Mutating a nanobody against the protease Prp

The target is the ribosomal processing cysteine protease Prp from Peptoniphilus.

Target sequence: MISIEIYKKDNLFFGFKSQGHADYSNGEYDIVCAGVSTLTQTLYFYLQDKGITDVEESQKQGYLYYKVKKNIEKPEVQAAFEFMLTGLELLKNNYSKYIKLKIMEVQND

Starting nanobody, numbered sequentially along the chain: QVQLQESGGGLVQAGGSLRLSCAASGSISSFDRVGWYRQAPGKQRELVAVISSRKTVYADSVKGRFTISRDNAKNTVYLQMDSLRPEDTAVYYCNAVLFPYGIEWYWGQGTQVTVSS

Predicted complex (target, then binder):
């Protein structure tokens, strides 16, 4: 099971956490893990390439945490999150036993 | 399977320079991205510089002072650090990213850079 949380505040996406393993295939070539990893990591690298470097990040085996600290309102940042979310929803709809996807509305200051 | 080894860290006075090297056990040209991150005590690890086939990216705090480069023939990534400041004091980690089934992140053990005032 891969658990994915997408963070949103004031109707703006700003981060995500992905953790766990899909266990779709008993081996190293898990297409569900590959799909989720591609979508989440492409968001990270796309924004890095756009010069969005003021971020919080933590990465380890079966775990990726990422938050953009500044400039989240930029259209390219929001479009990147929406693009990733579209892909994750397609995966979840086809592999629902292996993916939990949740949007988290953050209210704290 | 992939191993990264940093070298070139040390103690340097503010305004000085250091050159970090990262030797890779595999072909560095096969990685999608290679770069440098740093972590000061009690702080989160942060990007310093990254180089890919498409782009070179620097953290705002190091732009104009640091230069990343790679030598594919030597399987080595370099970080030239000029105009060093006490705020640059950290452990510097070499990083390489490869895209198999799930993106894989490879890290070196780190090299200490200490900038005295």
């Amino acid at each position: 099971m891969i658990s994915i949380e997408i963070y949103k505040k004031d109707n703006l996406f700003f981060g995500f956490k992905s953790q766990g393993h899909a266990d779709y295939s008993n081996g190293e070539y898990d297409i569900v893990c590959a799909g989720v990893s591609t979508l989440t990591q492409t968001l990270y690298f796309y924004l890095q390439d756009k010069g969005i470097t003021d971020v919080e990040e933590s990465q380890k085996q079966g775990y990726l945490y990422y938050k953009v600290k500044k400039n989240i309102e930029k259209p390219e940042v929001q479009a990147a999150f929406e693009f990733m979310l579209t892909g994750l929803e397609l995966l979840k709809n086809n592999y629902s036993k292996y993916i939990k996807l949740k949007i988290m509305e953050v209210q704290n200051d | 399977q992939v191993q990264l080894q940093e070298s070139g860290g040390g103690l340097v006075q503010a305004g000085g320079s250091l050159r970090l090297s990262c030797a890779a056990s595999g072909s560095i040209s096969s990685f999608d991205r290679v770069g440098w991150y740093r972590q000061a005590p009690g702080k989160q690890r942060e990007l310093v510089a990254v180089i890919s086939s498409r782009k070179t990216v620097y953290a705002d705090s190091v732009k104009g002072r640091f230069t990343i480069s790679r030598d594919n023939a030597k399987n080595t990534v370099y970080l030239q650090m000029d105009s060093l400041r006490p705020e640059d004091t950290a452990v510097y980690y070499c990083n390489a990213v490869l895209f198999p089934y799930g993106i894989e992140w490879y890290w070196g053990q780190g090299t200490q850079v200490t900038v005295s005032s």

All structures and outcomes here are computational predictions, not measurements.

Trial 1 makes G102→P in the binder's CDR3, where the glycine only grazes target S37. The variant is predicted to preserve affinity, and the starting design remains the parent, the design on which the next mutations are made. Proline finds no lasting contact. The loop seems to tolerate a stiffer backbone here without profiting from it.

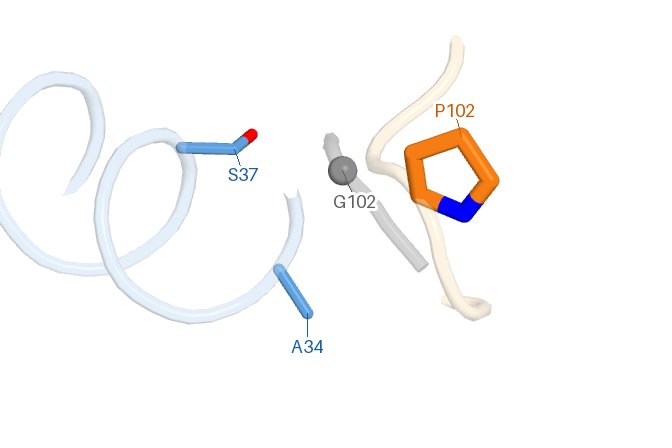
G102→P near target A34 and S37, with the old residue in gray, the new one in orange and target residues in blue. Dashes in these pictures mark polar contacts in a single prediction; the discussion ignores those that don't recur across predictions.

Trial 2 combines R33→E in CDR1, V50→I in CDR2 and G102→A. Binder R33 rests on target F45, hydrogen-bonds to Q48 and forms a salt bridge with D49. Binder V50 lies against target Q48, and G102 brushes target S37. This binder is predicted to engage the target far less tightly than the parent does, and is dropped. It cannot be placed reliably on the target, so its contacts are unknown. Repulsion between the new glutamate and target D49 is a plausible cause, though the mutations are not separated.

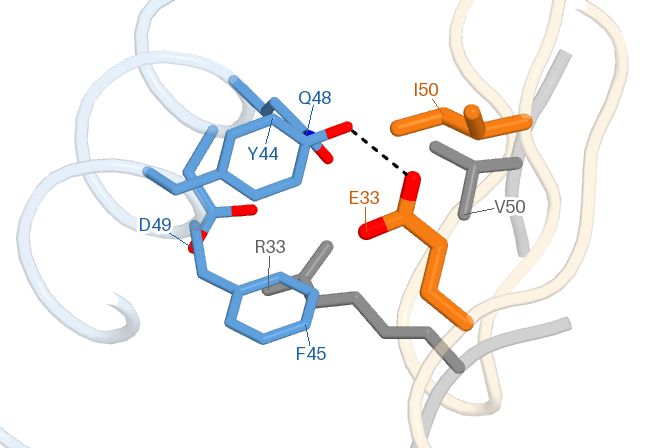
R33→E and V50→I with target Y44, F45, Q48 and D49.

Trial 3 makes Y101→W, G102→P and I103→F in CDR3. Y101 leans on target Y29 and G102 skims target S37, while I103 contacts target Q41 and F45 and hydrogen-bonds to S37 through its backbone. Together the mutations neither help nor hurt predicted binding, and the parent stays. W101 now meets target A34, P102 has no steady partner, and F103 touches target Q41, F45 and L64. The backbone bond disappears, as does one from binder Y37 to target Q48, so added packing may offset lost polar contacts.

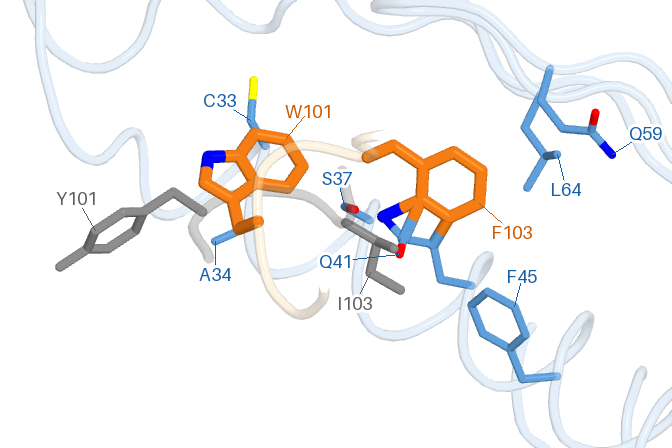
I103→F and Y101→W with target residues including A34, S37, Q41, F45 and L64.

Trial 4 makes F99→W in CDR3, where the phenylalanine sits against target T38. The variant is modelled as affinity-preserving and is not kept. Tryptophan meets the same threonine, and its larger ring apparently finds nothing more to use.

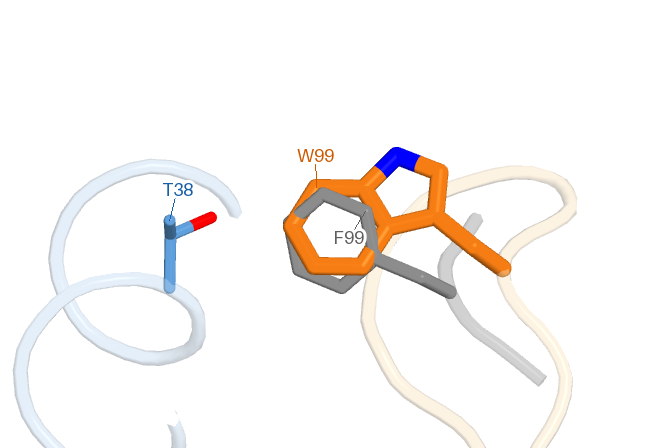
F99→W beside target T38.

Trial 5 makes K55→G in CDR2. The lysine lies along target D49 and hydrogen-bonds to its backbone. The binder bearing glycine is predicted to engage the target more tightly, and becomes the parent. G55 has no steady contact itself, but binder R54 gains a salt bridge with target D49, and binder W107 gains a hydrogen bond to target Q59. Removing the lysine may give the neighboring arginine the room or backbone freedom to reach the aspartate.

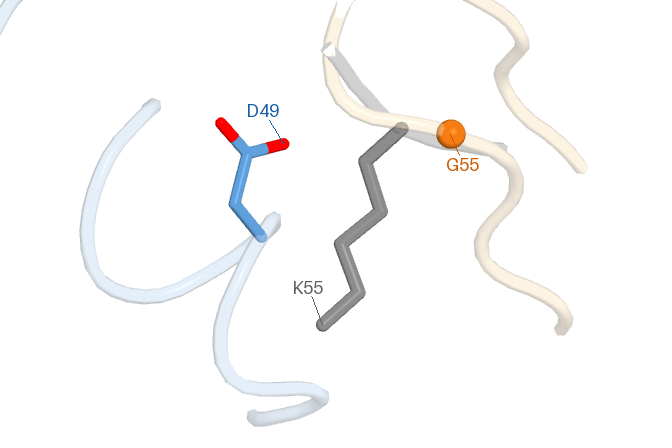
K55→G beside target D49.

Trial 6 makes L98→S at a CDR3 position with no lasting target contact. The mutation neither helps nor hurts computed binding, and the parent stays. Serine also remains off the target, while binder R54 trades its salt bridge with target D49 for simple packing, apparently at no net cost.

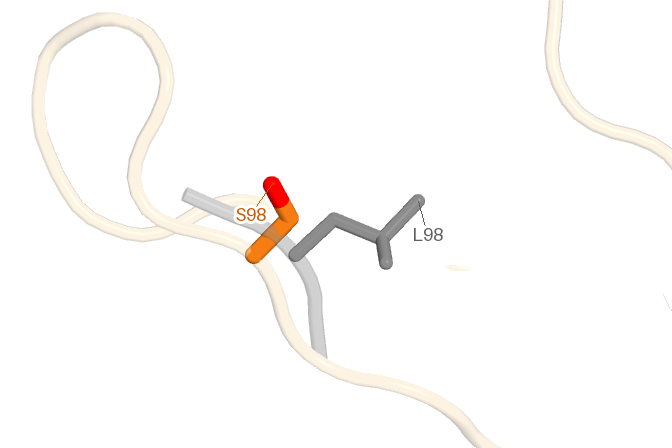
L98→S, with no target residue near enough to draw.

Trial 7 makes Y101→G, removing the CDR3 ring that rests on target Y29. Predicted affinity is preserved, and the parent is unchanged. Glycine loses the contact, which suggests that this aromatic pairing contributes little.

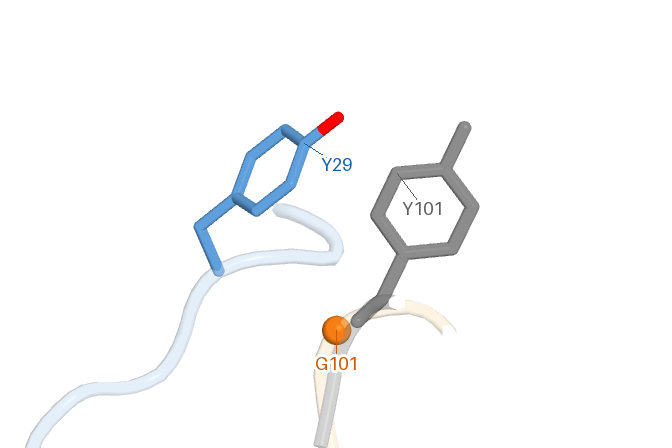
Y101→G beside target Y29.

Trial 8 combines R54→N and Y58→H in CDR2 with Y101→H. R54 forms the salt bridge with target D49, Y58 grazes target T53, and Y101 contacts target Y29. This binder is expected to hold the target about as tightly as the parent, and is not kept. N54 hydrogen-bonds to target D49, and each histidine keeps the contact of the tyrosine it replaces. Retaining the same partners probably explains the even result.

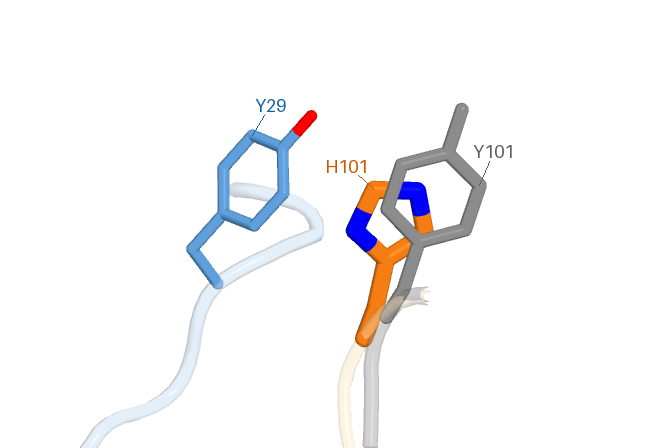
Y101→H beside target Y29.

Trial 9 makes D32→N in CDR1, G55→K in CDR2 and W105→R in CDR3. D32 and G55 have no steady partners, whereas W105 hydrogen-bonds to target Q41 and nestles among Q41, Y44, F45 and Q59. The set hurts predicted binding and is dropped. N32 stays off the target, and K55 regains its contacts with target D49. R105 keeps the hydrogen bond and most of the packing, and adds a salt bridge with target E57. Undoing trial 5 could account for the loss, and arginine may also fill this partly aromatic site less well than tryptophan.

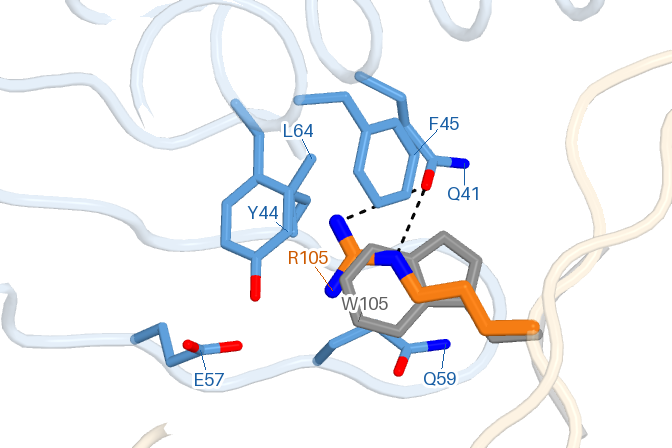
W105→R with target Q41, Y44, F45, E57, Q59 and L64.

Trial 10 makes P100→A in CDR3, where the proline has no stable contact with the target. The variant is computed to be affinity-preserving, so the parent stays. Alanine makes no contact either, and the loop does not appear to need proline's rigidity.

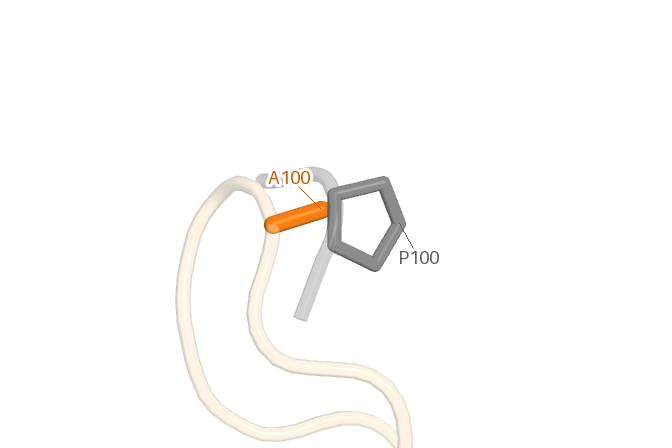
P100→A, with no target residue within drawing range.

Trial 11 makes V57→N in CDR2, where valine presses against target Q48 and D49. The binder is predicted to engage the target less tightly than the parent, and is dropped. Asparagine only brushes target Q48, D49 and G51. Elsewhere, binder R45 gains a salt bridge with target E57 and binder W105 reaches target L64, but these seem not to repay the loss of valine's close nonpolar fit.

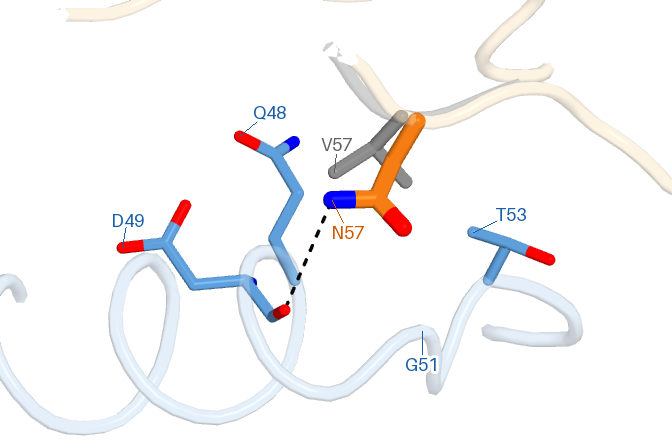
V57→N with target Q48, D49, G51 and T53.

Trial 12 makes T56→I at a CDR2 position without a steady target partner. Modelled binding is neither helped nor hurt, and the parent stays. Isoleucine likewise lacks a partner. Binder R54 adds packing against target D49, apparently too small a change to matter.

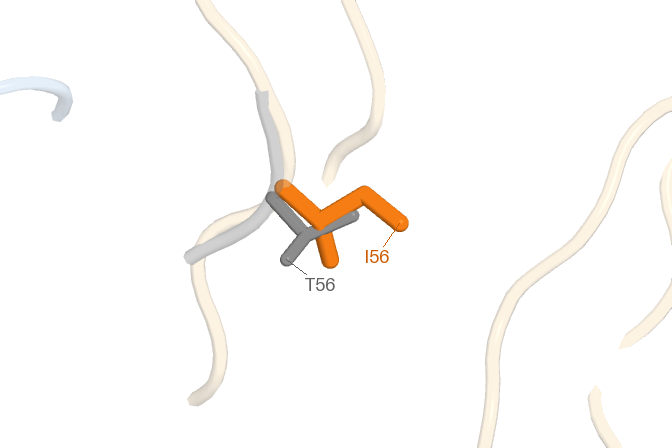
T56→I, with no target residue close enough to show.

Trial 13 combines R54→Y and Y58→I with V97→A in CDR3. R54 pairs with target D49, Y58 skims target T53, and V97 sits against target F45. The variant is predicted to lower affinity and is dropped. Y54 and I58 have no lasting contacts, while A97 still reaches target F45. Losing the aspartate contact and covering the phenylalanine with a smaller side chain are both plausible costs, but neither is isolated.

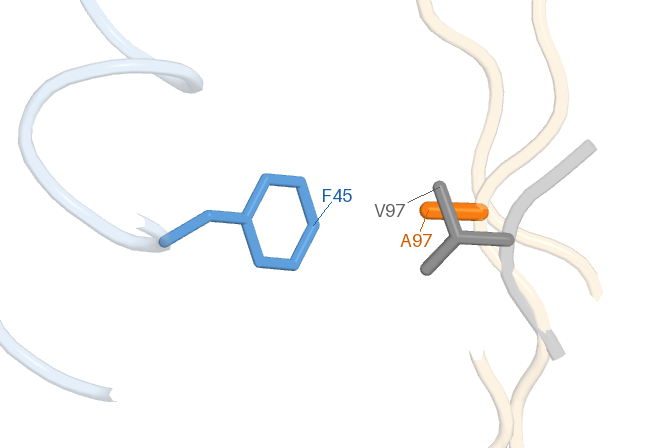
V97→A beside target F45.

Trial 14 makes A59→V in CDR2, where alanine lightly touches target T53. The binder bearing valine is expected to engage the target less tightly than the parent, and is dropped. Valine makes fuller contact with T53, so the contacts do not explain the loss. A branched side chain may simply fit poorly here.

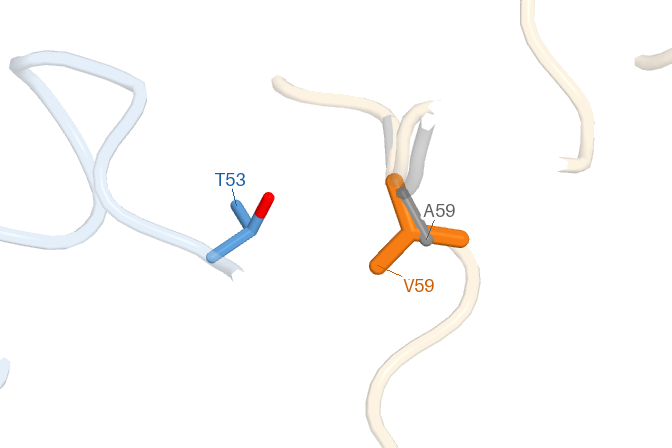
A59→V beside target T53.

Trial 15 combines T56→I, L98→S and P100→A, at positions that all lack steady target contacts. The combination helps predicted binding and becomes the parent. The new residues also stay off the target. Binder F99 now settles against target F45, binder R54 exchanges its salt bridge with target D49 for packing, and binder Y101 leaves target Y29. Each mutation alone is about neutral on the same parent, so the gain appears to require a combination. The CDR3 changes may together reshape the loop and bring the phenylalanines into contact.

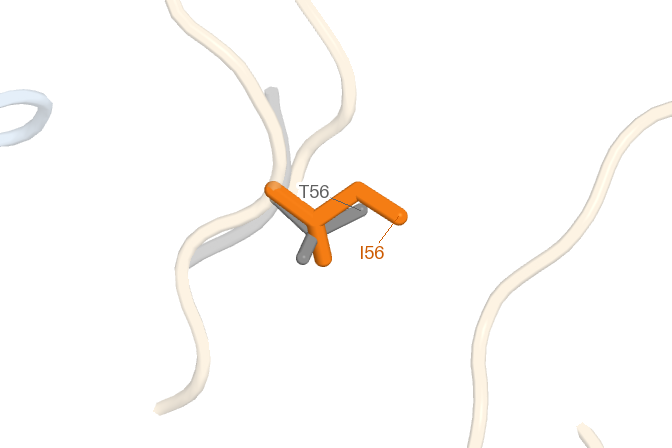
T56→I, one of this trial's mutations, with no target residue near enough to draw.

Trial 16 makes R54→N alone. The arginine now lies against target D49, close to the like charge of target K50. The variant is modelled as affinity-preserving and is not kept. Asparagine retains the packing, hydrogen-bonds to D49 and removes the nearby positive charge. As in trial 8, a neutral polar residue seems to serve as well as arginine.

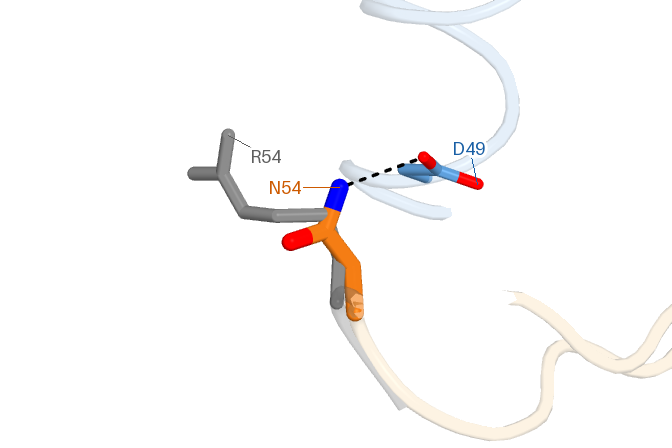
R54→N beside target D49.

Trial 17 makes D32→N alone, at a CDR1 position with no steady contact. This binder is predicted to engage the target about as tightly as the parent, which stays. Asparagine also has no partner. Although the parent differs, this suggests that the loss in trial 9 comes from position 55, position 105 or both.

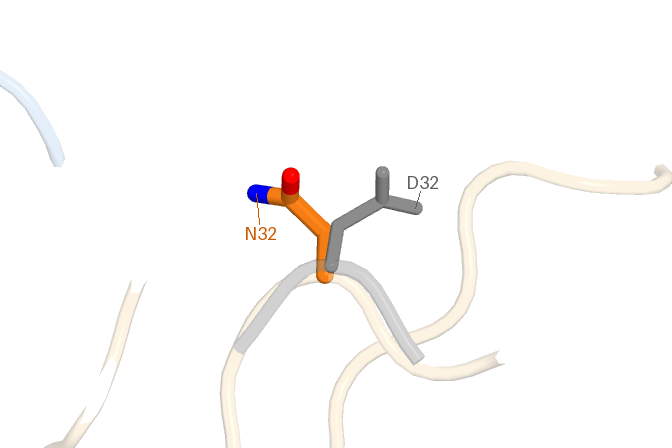
D32→N, with no target residue within drawing range.

Trial 18 makes V34→L in CDR1, where valine makes no lasting contact with the target. The mutation neither helps nor hurts computed binding and is not kept. Leucine is also out of contact, and the binder seems to accommodate its extra bulk.

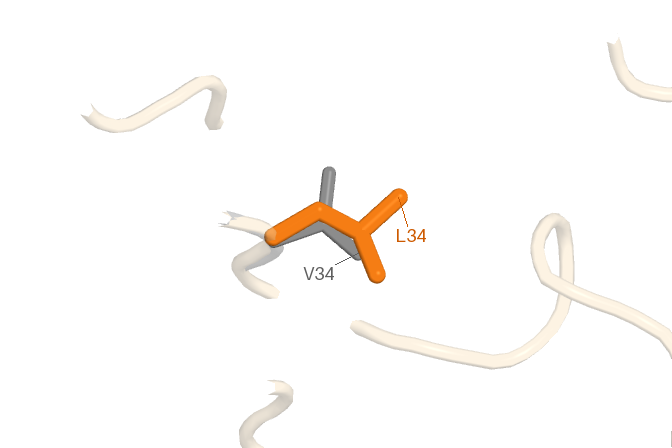
V34→L, with no target residue close enough to show.

Trial 19 combines R33→K, V50→T and Y58→K. R33 contacts target F45, Q48 and D49, V50 rests on target Q48, and Y58 grazes target T53. The variant is predicted to lower affinity sharply and is dropped. K33 keeps the arginine's packing, hydrogen bond and salt bridge, T50 only skims target Q48, and K58 still grazes target T53. Binder R54 returns from packing to a salt bridge with target D49. These modest shifts do not readily explain so large a loss. Looser packing at position 50 or the missing flat guanidinium group at 33 may contribute, and trial 2 also alters both positions.

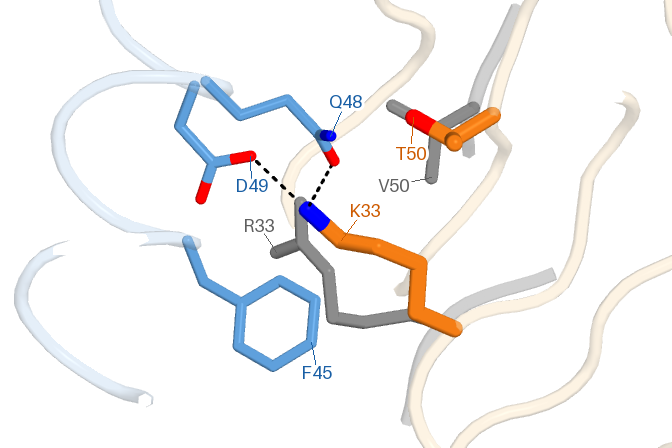
R33→K and V50→T with target F45, Q48 and D49.

The best design is the parent from trial 15, carrying K55→G, T56→I, L98→S and P100→A. It is predicted to bind better than the starting nanobody, with moderate confidence in the modelled interface.

Final sequence: QVQLQESGGGLVQAGGSLRLSCAASGSISSFDRVGWYRQAPGKQRELVAVISSRGIVYADSVKGRFTISRDNAKNTVYLQMDSLRPEDTAVYYCNAVSFAYGIEWYWGQGTQVTVSS

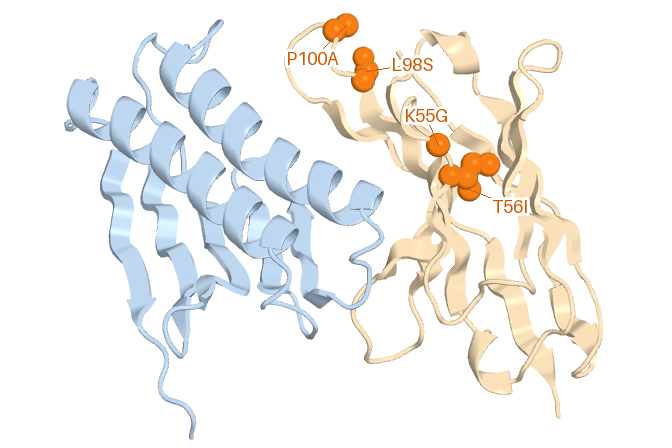
The whole final complex, with the target in pale blue, the binder in pale orange and the side chains that differ from the start as orange spheres.

The predictions favor a binder that covers the helical face formed by target Q41, Y44, F45, Q48 and D49. Target F45 is surrounded by binder R33, V97, F99 and W105, which suggests keeping broad or nonpolar side chains there. R33 also supplies polar bonds to target Q48 and D49, and W105 hydrogen-bonds to target Q41 while covering Y44 and Q59. The binder's framework contributes through residues that no trial changes: Y37 hydrogen-bonds to target Y44 and Q48, L47 meets target Q48, and Q44 meets target E56.

In the binder's CDR2, the predictions favor valine at 50 and 57, arginine or asparagine at 54 to meet target D49, glycine over lysine at 55, and alanine over valine at 59. Binder positions 101 and 102 tolerate varied residues, and larger CDR3 rings bring no predicted gain. Changes to avoid are asparagine at 57, valine at 59 and, above all, replacing R33 and V50 together, which accompanies both of the largest losses. R54→Y, V97→A and W105→R are suspect, though each appears only alongside other mutations. Both predicted gains come with new residues that make no steady target contact, so positions that may shape the loops deserve testing, alone and in combination.